Q: An isoleucine sits amid polar and charged neighbours on one helical face of the target, a DUF86 domain-containing protein from unclassified Elusimicrobiota. What does a nanobody need to fit there?

The target sequence is: MLDRERILAKSGELERYLKELDEVFPANIEEYKKIEKKRSCERILQLIIECLIDIAKLFVKNLRLGIPSGENDLLKKLSEAKVLSASSAAALQSMRGFRNILIHDYADVDDALVFKYVMENSGDFDKIRREFLEFLKNGK

The starting nanobody is: EVQLVESGGGLVQAGGSLRLFCAASGFTIDDDDLAWLRQAPGKRREWVALINNIGFKLYADSVKDRFTISRDNAKNTVSLQMNSLKPEDTAIYFCARIDGNNNELWGQGTQVTVSS

This is the structural model for those sequences.
């Protein structure tokens, strides 16, 4: 009961961030290169990925899938328990790597890479969210 | 004792190729994200390529289709094949590991110089 409420609350946060990204994210790279758009999009994208990882952590804890050795092992456990499809677990693993590029202040991030990443992969954010919620509905 | 050591740097003419290697010691890389970054003189460090533990790869747009990151978990190494090198690729290249707890480990770097 309590853990269900926390998962739903995190899902609500995720939905807000997805909506914010839709509102801010420009249709073309020339608009994206404007510093305000770039910084807003990068921050919102980081928050989206962190929120997905937080939900993943709640499932591993609540389902008692063992103590993961790290975030990579976390996602493997969720795939094995069928919380996420294999493709969604792989997508979230890729997002974790991408988040690591975004959060490290010591390295510049390629504008074209981030823009293309969102254009090509933003459908996976919602797919993973839906798989989490579907498991919550049908799981015990 | 825990370290990353880069090798394979050097001087090469534009259009040439180099292969960089990074050997990990004191730990195994199996579950880690591995990356190459570079820093040219007077410039900020930039990431070049990343490979995660299941083989997903990301490249900076400036090196896409010219550079290839690979990992060999059995040999505990990551490598960067650099083809069609340009003077703009001149930099110190660093290997990095991000473990499952987001802890970072860095190598000391290897110089790549591309002459025209």
């Amino acid at each position: 009961m309590l853990d269900r409420e926390r998962i739903l609350a995190k899902s609500g946060e995720l939905e807000r961030y997805l909506k914010e990204l839709d509102e801010v994210f420009p249709a073309n790279i020339e608009e994206y290169k404007k510093i305000e758009k770039k910084r807003s999009c990068e921050r919102i994208l980081q928050l989206i990925i962190e929120c997905l990882i937080d939900i993943a952590k709640l499932f591993v804890k609540n389902l008692r899938l063992g103590i993961p050795s790290g975030e990579n092992d976390l996602l493997k456990k969720l795939s094995e328990a069928k919380v996420l499809s294999a493709s969604s677990a792989a997508a979230l693993q890729s997002m974790r790597g991408f988040r690591n590029i975004l959060i490290h202040d010591y390295a510049d991030v390629d504008d074209a890479l981030v823009f293309k990443y969102v254009m090509e992969n933003s459908g996976d954010f919602d797919k993973i969210r839906r798989e989490f919620l579907e498991f919550l509905k049908n799981g015990k | 004792e825990v370290q990353l050591v880069e090798s394979g740097g050097g001087l090469v003419q534009a259009g040439g190729s180099l292969r960089l290697f990074c050997a990990a010691s004191g730990f195994t890389i199996d579950d880690d994200d591995l990356a190459w970054l570079r820093q040219a003189p007077g410039k900020r460090r930039e990431w070049v390529a990343l490979i995660n533990n299941i083989g997903f790869k990301l490249y900076a747009d400036s090196v896409k289709d010219r550079f290839t990151i690979s990992r060999d978990n059995a040999k505990n190494t990551v490598s960067l094949q650099m083809n069609s090198l340009k003077p703009e690729d001149t930099a110190i290249y660093f290997c990095a590991r991000i473990d499952g707890n987001n802890n970072e480990l860095w190598g000391q770097g290897t110089q790549v110089t591309v002459s025209s």

A: The structures and binding outcomes here are all computed predictions, not measurements. Numbering runs sequentially along each chain, without an antibody scheme. The starting nanobody has no reliable placement on the target.

Q: What does the first round do, with Asp31→Thr in CDR1, Asn53→His in CDR2 and Asn102→Lys in CDR3?

A: The predicted effect is negative. Neither version docks convincingly, so contacts cannot explain it. The starting design stays.

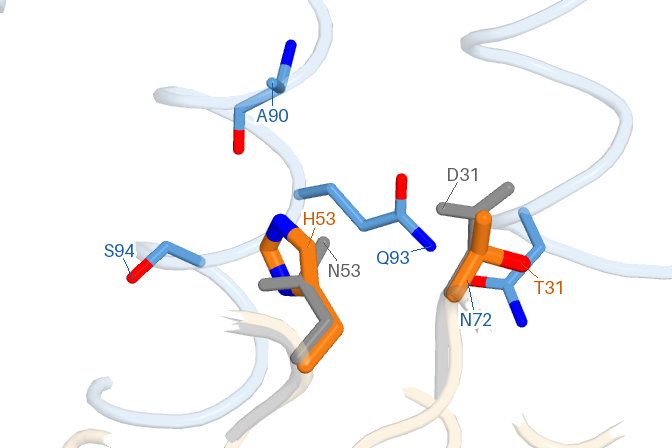
Asn53→His and Asp31→Thr near target Asn72 and Gln93, with the old binder laid onto the new pose, old side chains gray, new ones orange and target residues blue. In every panel, a dashed line is a polar contact in that particular model; a bond that most other predictions lack is treated as absent in the text.

Q: And Phe56→Gln in CDR2?

A: It is predicted to boost binding greatly. A defined pose emerges, with Gln56 resting against target Ser94 and hydrogen bonding to the target backbone at Ala90 and Ser94. An amide can make bonds that a phenyl ring cannot, which probably explains the gain. This becomes the best design so far.

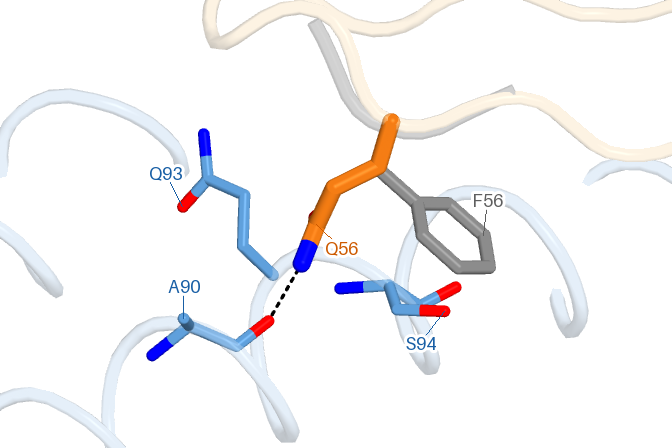
Phe56→Gln beside target Ala90, Gln93 and Ser94.

Q: What about Asn52→Met, Asn53→Tyr and Ile54→Tyr, all in CDR2?

A: The predicted effect is strongly negative. In the best design so far, Asn52 grazes the target, Asn53 hydrogen bonds to target Gln93, and Ile54 lies against target Ala90 and Gln93. The variant has no dependable pose, perhaps because three larger side chains crowd the loop.

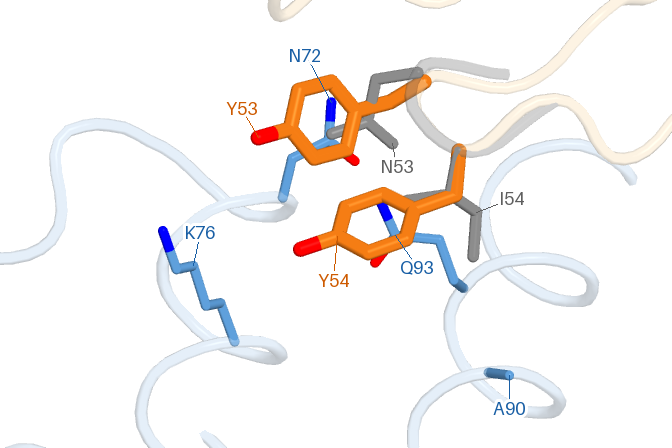
Asn53→Tyr and Ile54→Tyr, laid onto the earlier pose near target Asn72, Ala90 and Gln93.

Q: How do Asp31→Asn and Gln56→Ser fare?

A: They are predicted to diminish binding. Position 31 keeps its backbone hydrogen bond to target Asn72, but Ser56 only brushes target Ser94, seemingly too short for glutamine's bonds. Framework contacts also go, Arg45 with target Ala107 and a Trp47 backbone bond with target Asp108.

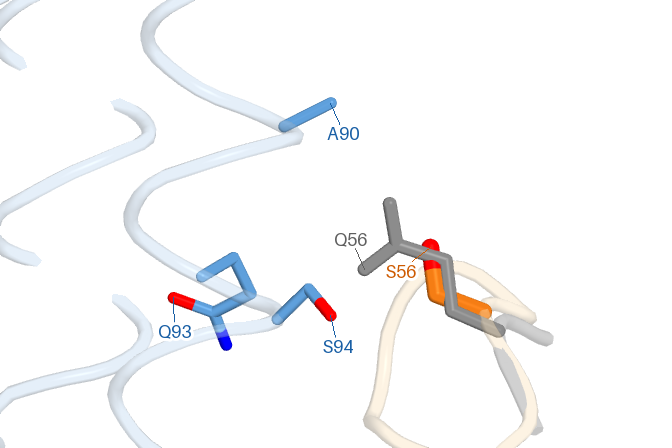
Gln56→Ser beside target Ala90 and Ser94.

Q: Asn53→His with Gln56→Phe?

A: That pair is predicted to diminish binding sharply, and the placement becomes uncertain. Undoing Gln56 is the likely cause, given the second round, though Asn53 and its bond to target Gln93 are removed too.

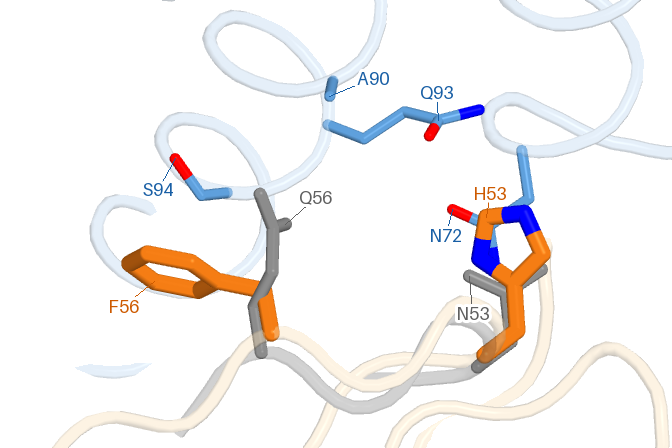
Gln56→Phe and Asn53→His near target Asn72, Gln93 and Ser94.

Q: What happens with Asp33→Tyr in CDR1 and Glu104→Asp in CDR3?

A: The predicted effect is heavily negative, with no convincing pose left. Asp33 normally forms a salt bridge with target Arg96, and the binder's Glu104 hydrogen bonds to the target's His104. Tyrosine removes a charge and aspartate shortens a reach, so either could be responsible.

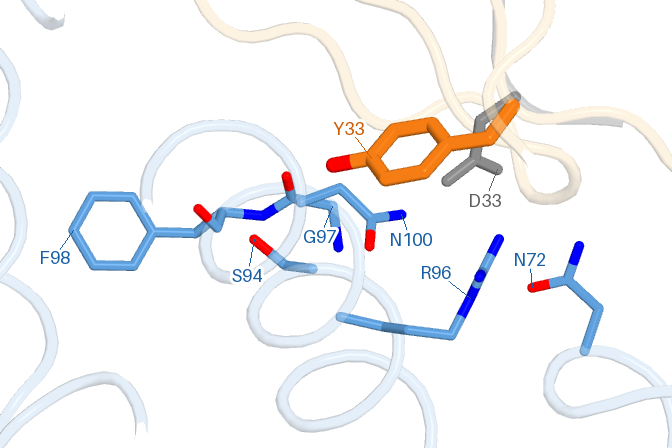
Asp33→Tyr, laid onto the earlier pose near target Asn72, Arg96 and Asn100.

Q: And Leu58→Thr alone, in CDR2?

A: It is predicted to diminish binding. Leu58 nestles against target Phe98, Tyr117 and Ile101, the isoleucine you mention. Threonine keeps Ile101 and touches target Leu113, but loses both rings, while several contacts shift elsewhere. This greasy patch appears to prefer the larger, nonpolar leucine.

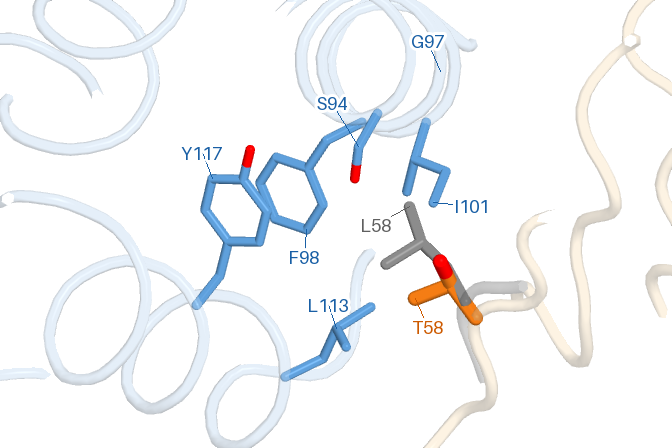
Leu58→Thr among target Phe98, Ile101, Leu113 and Tyr117.

Q: What of Asp33→Arg, Ile54→Pro and Asn102→Tyr?

A: Their predicted effect is strongly negative, and docking becomes unreliable. Asp33 and Asn102 both engage target Arg96 beforehand. Arginine could repel it, tyrosine could crowd it, and proline could distort CDR2, but this round cannot separate those possibilities.

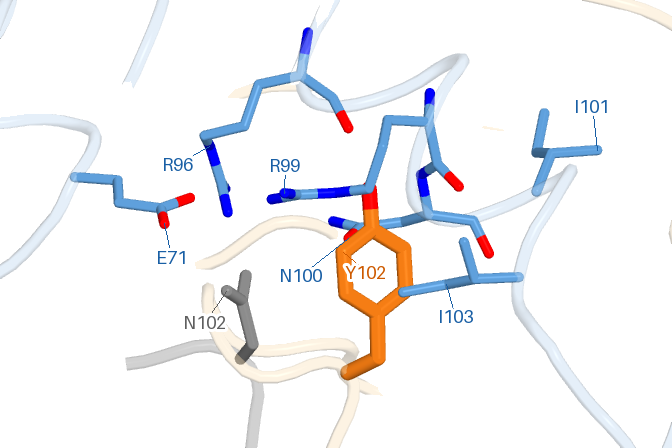
Asn102→Tyr, laid onto the earlier pose near target Glu71, Arg96 and Arg99.

Q: Ile54→Leu and Tyr59→Trp in CDR2, with Asp99→Asn in CDR3?

A: These are predicted to diminish binding greatly, leaving no trustworthy pose. Ile54 leans on target Ala90 and Gln93, while Tyr59 and Asp99 only skim target Leu113 and Arg96, respectively. Those contacts do not explain so large a loss from conservative mutations.

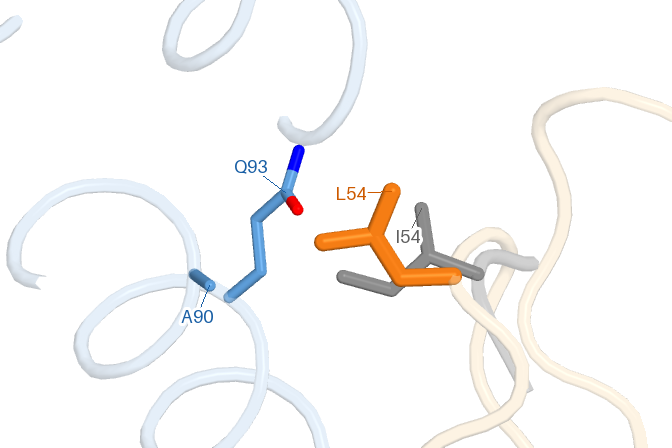
Ile54→Leu beside target Ala90 and Gln93.

Q: How about Asp31→Glu, Ile54→Tyr and, in CDR3, Gly100→Leu?

A: The predicted effect is very negative, with no settled placement. Gly100 lies close enough to target Glu71 for their backbones to hydrogen bond, so leucine may fit poorly there. Extra bulk at position 54 is another candidate.

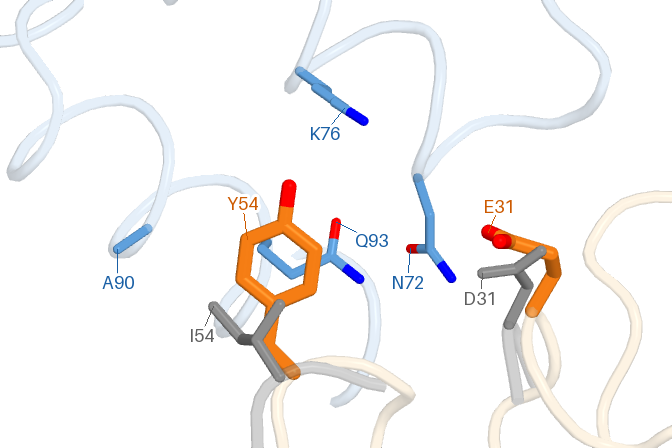
Ile54→Tyr and Asp31→Glu near target Asn72, Lys76 and Gln93.

Q: And Ile29→Phe in CDR1, with Asp31→Asn and Gln56→Phe?

A: Together they are predicted to diminish binding severely. Ile29 has no steady target contact, and Asp31 bonds through its backbone. Losing Gln56 is the simplest explanation, since no design with Phe56 has yet docked clearly.

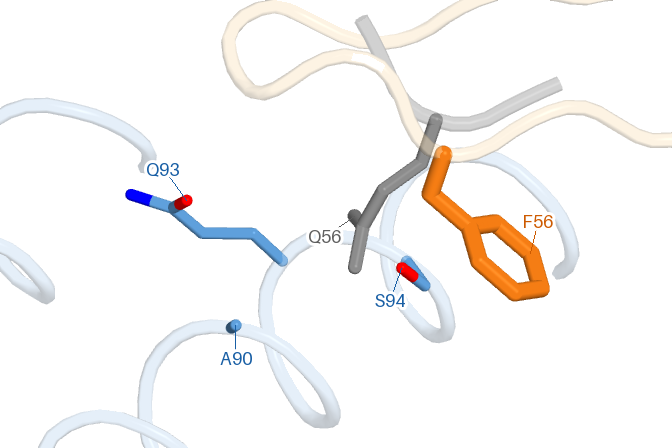
Gln56→Phe beside target Ala90, Gln93 and Ser94.

Q: What do Leu50→Tyr and Asn53→Trp do in CDR2?

A: The predicted effect is strongly positive. Tyr50 retains leucine's contacts with target Gly97 and Ile101, and adds packing and a hydrogen bond with target Asn100. Trp53 hydrogen bonds to target Asn72 as well as Gln93, and spreads across both and Lys76. CDR3 gains bonds to target Ser69, Arg96 and Asn100.

Rings bearing polar groups seem to suit this partly polar surface, although neither mutation can take sole credit. Both join Gln56 in the best design so far.

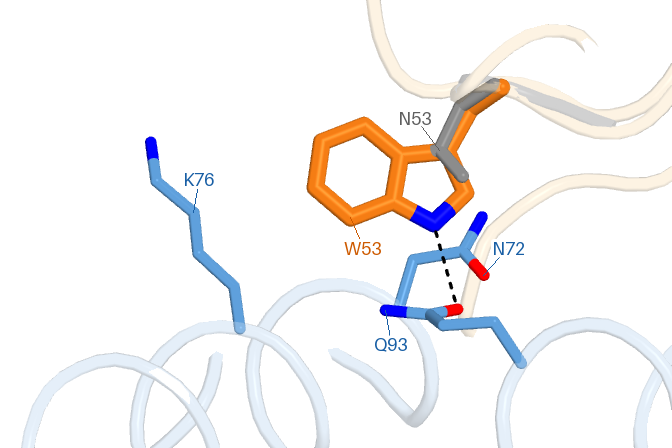
Asn53→Trp beside target Asn72, Lys76 and Gln93.

Q: What about Leu58→Arg?

A: It is predicted to diminish binding steeply, and no reliable pose survives. A charge is probably unwelcome against target Phe98, Ile101 and Tyr117, consistent with the milder loss from polar but neutral threonine.

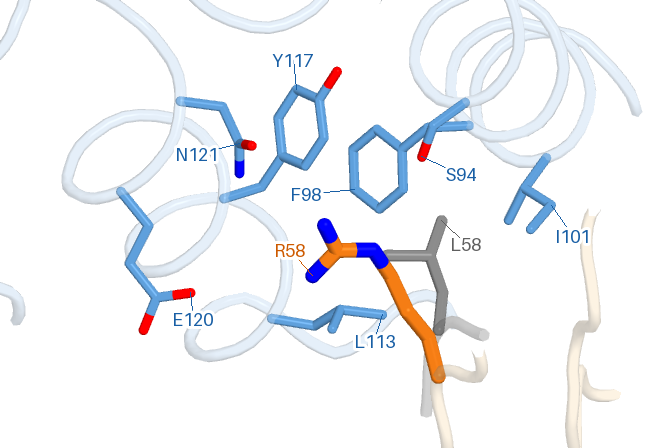
Leu58→Arg near target Phe98, Ile101 and Tyr117.

Q: Tyr50→Leu with Gly100→Asp?

A: The predicted effect is strongly negative. Leu50 touches only target Ile101, giving up Gly97 and Asn100, and the binder's Asn101 loses its bond to target Ser69. Asp100 adds hydrogen bonds to the target backbone from Gly70 through Asp73, so the missing tyrosine looks the likelier cause.

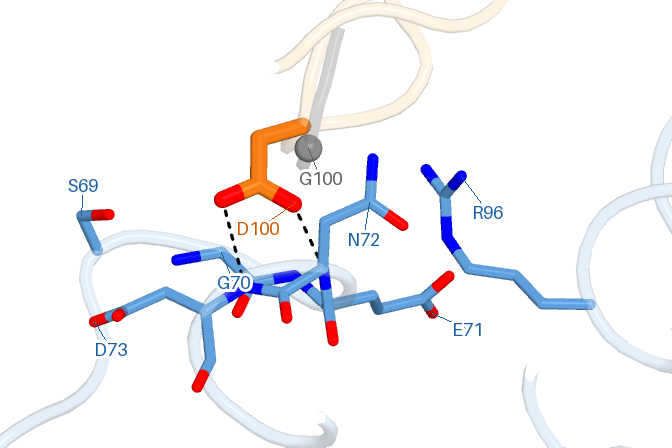
Gly100→Asp beside target Ser69 through Asp73.

Q: And Asp31→Arg, Tyr59→Val and Gly100→Asp?

A: This combination is predicted to boost binding, and all three are kept. Asp100 retains glycine's backbone bond, while also bonding to target Ser69 and the backbone from Gly70 through Asp73. A target helix begins there, and a carboxylate suits the free NH groups at a helix start.

Arg31 keeps the backbone bond to target Asn72 and lies against target Lys76 despite their like charges. Val59, like tyrosine, hardly meets target Leu113. Elsewhere, Asp33 gains a bond to target Asn72, and framework Lys64 nears the similarly charged target Lys116. Asp100 plausibly contributes, now alongside Tyr50, but this round does not isolate it.

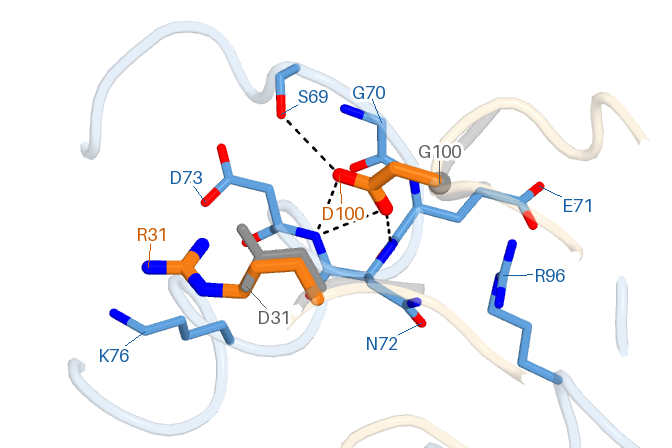
Gly100→Asp and Asp31→Arg near target Ser69 through Asp73 and Lys76.

Q: What does Asp100→His do?

A: Its predicted effect is strongly negative, with the pose no longer dependable. Histidine is bulkier and lacks the negative charge, so it probably cannot reproduce aspartate's bonds at the helix start.

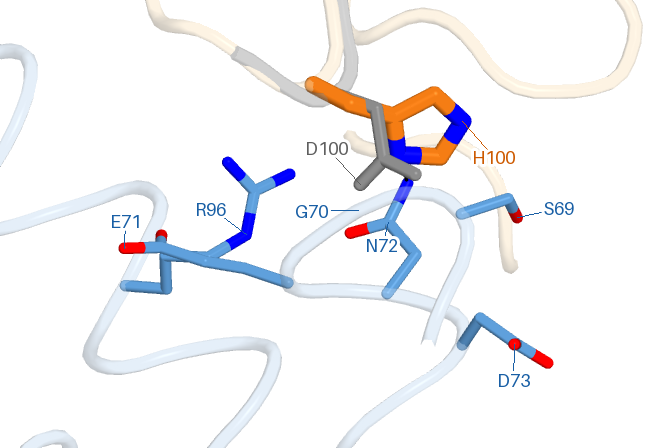
Asp100→His beside target Ser69 through Asp73 and Arg96.

Q: Where does that leave the design?

A: The best overall carries Asp31→Arg, Leu50→Tyr, Asn53→Trp, Phe56→Gln, Tyr59→Val and Gly100→Asp. It has a confidently modelled interface and is predicted to bind far better than the start.

Its sequence is: EVQLVESGGGLVQAGGSLRLFCAASGFTIDRDDLAWLRQAPGKRREWVAYINWIGQKLVADSVKDRFTISRDNAKNTVSLQMNSLKPEDTAIYFCARIDDNNNELWGQGTQVTVSS

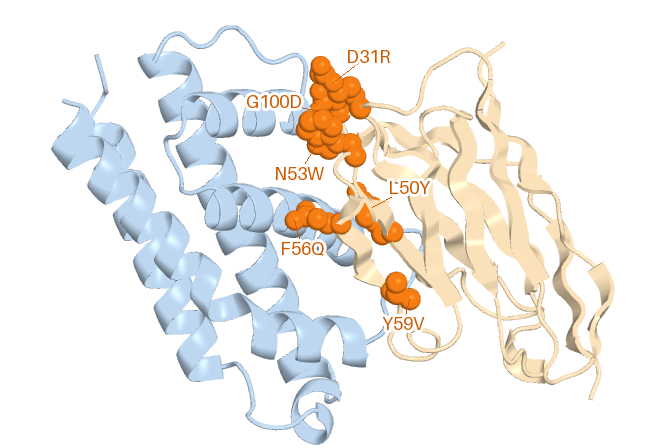
The whole final complex, with the target pale blue, the binder pale orange and side chains that differ from the start as orange spheres.

Q: So what does this target want from a binder?

A: In CDR2, the predictions favor glutamine at 56 to reach the target backbone, and nonpolar leucine at 58 against target Phe98, Ile101 and Tyr117. In CDR3, they favor aspartate at 100 for the helix start. Single mutations support all three choices. The hydrogen-bonding aromatics Tyr50 and Trp53 are favored as a pair.

The modelled contacts also suggest keeping Asp33 opposite target Arg96, along with the framework's share of the interface: Trp47 on target Ile101 and His104, Arg44 paired with target Asp108, and Asp61 with target Lys116.

The predictions disfavor phenylalanine at 56, threonine or arginine at 58, and histidine at 100. Serine at 56, a return to leucine at 50, and replacements of Asp33 or Ile54 also look risky, though that evidence comes only from combined mutations.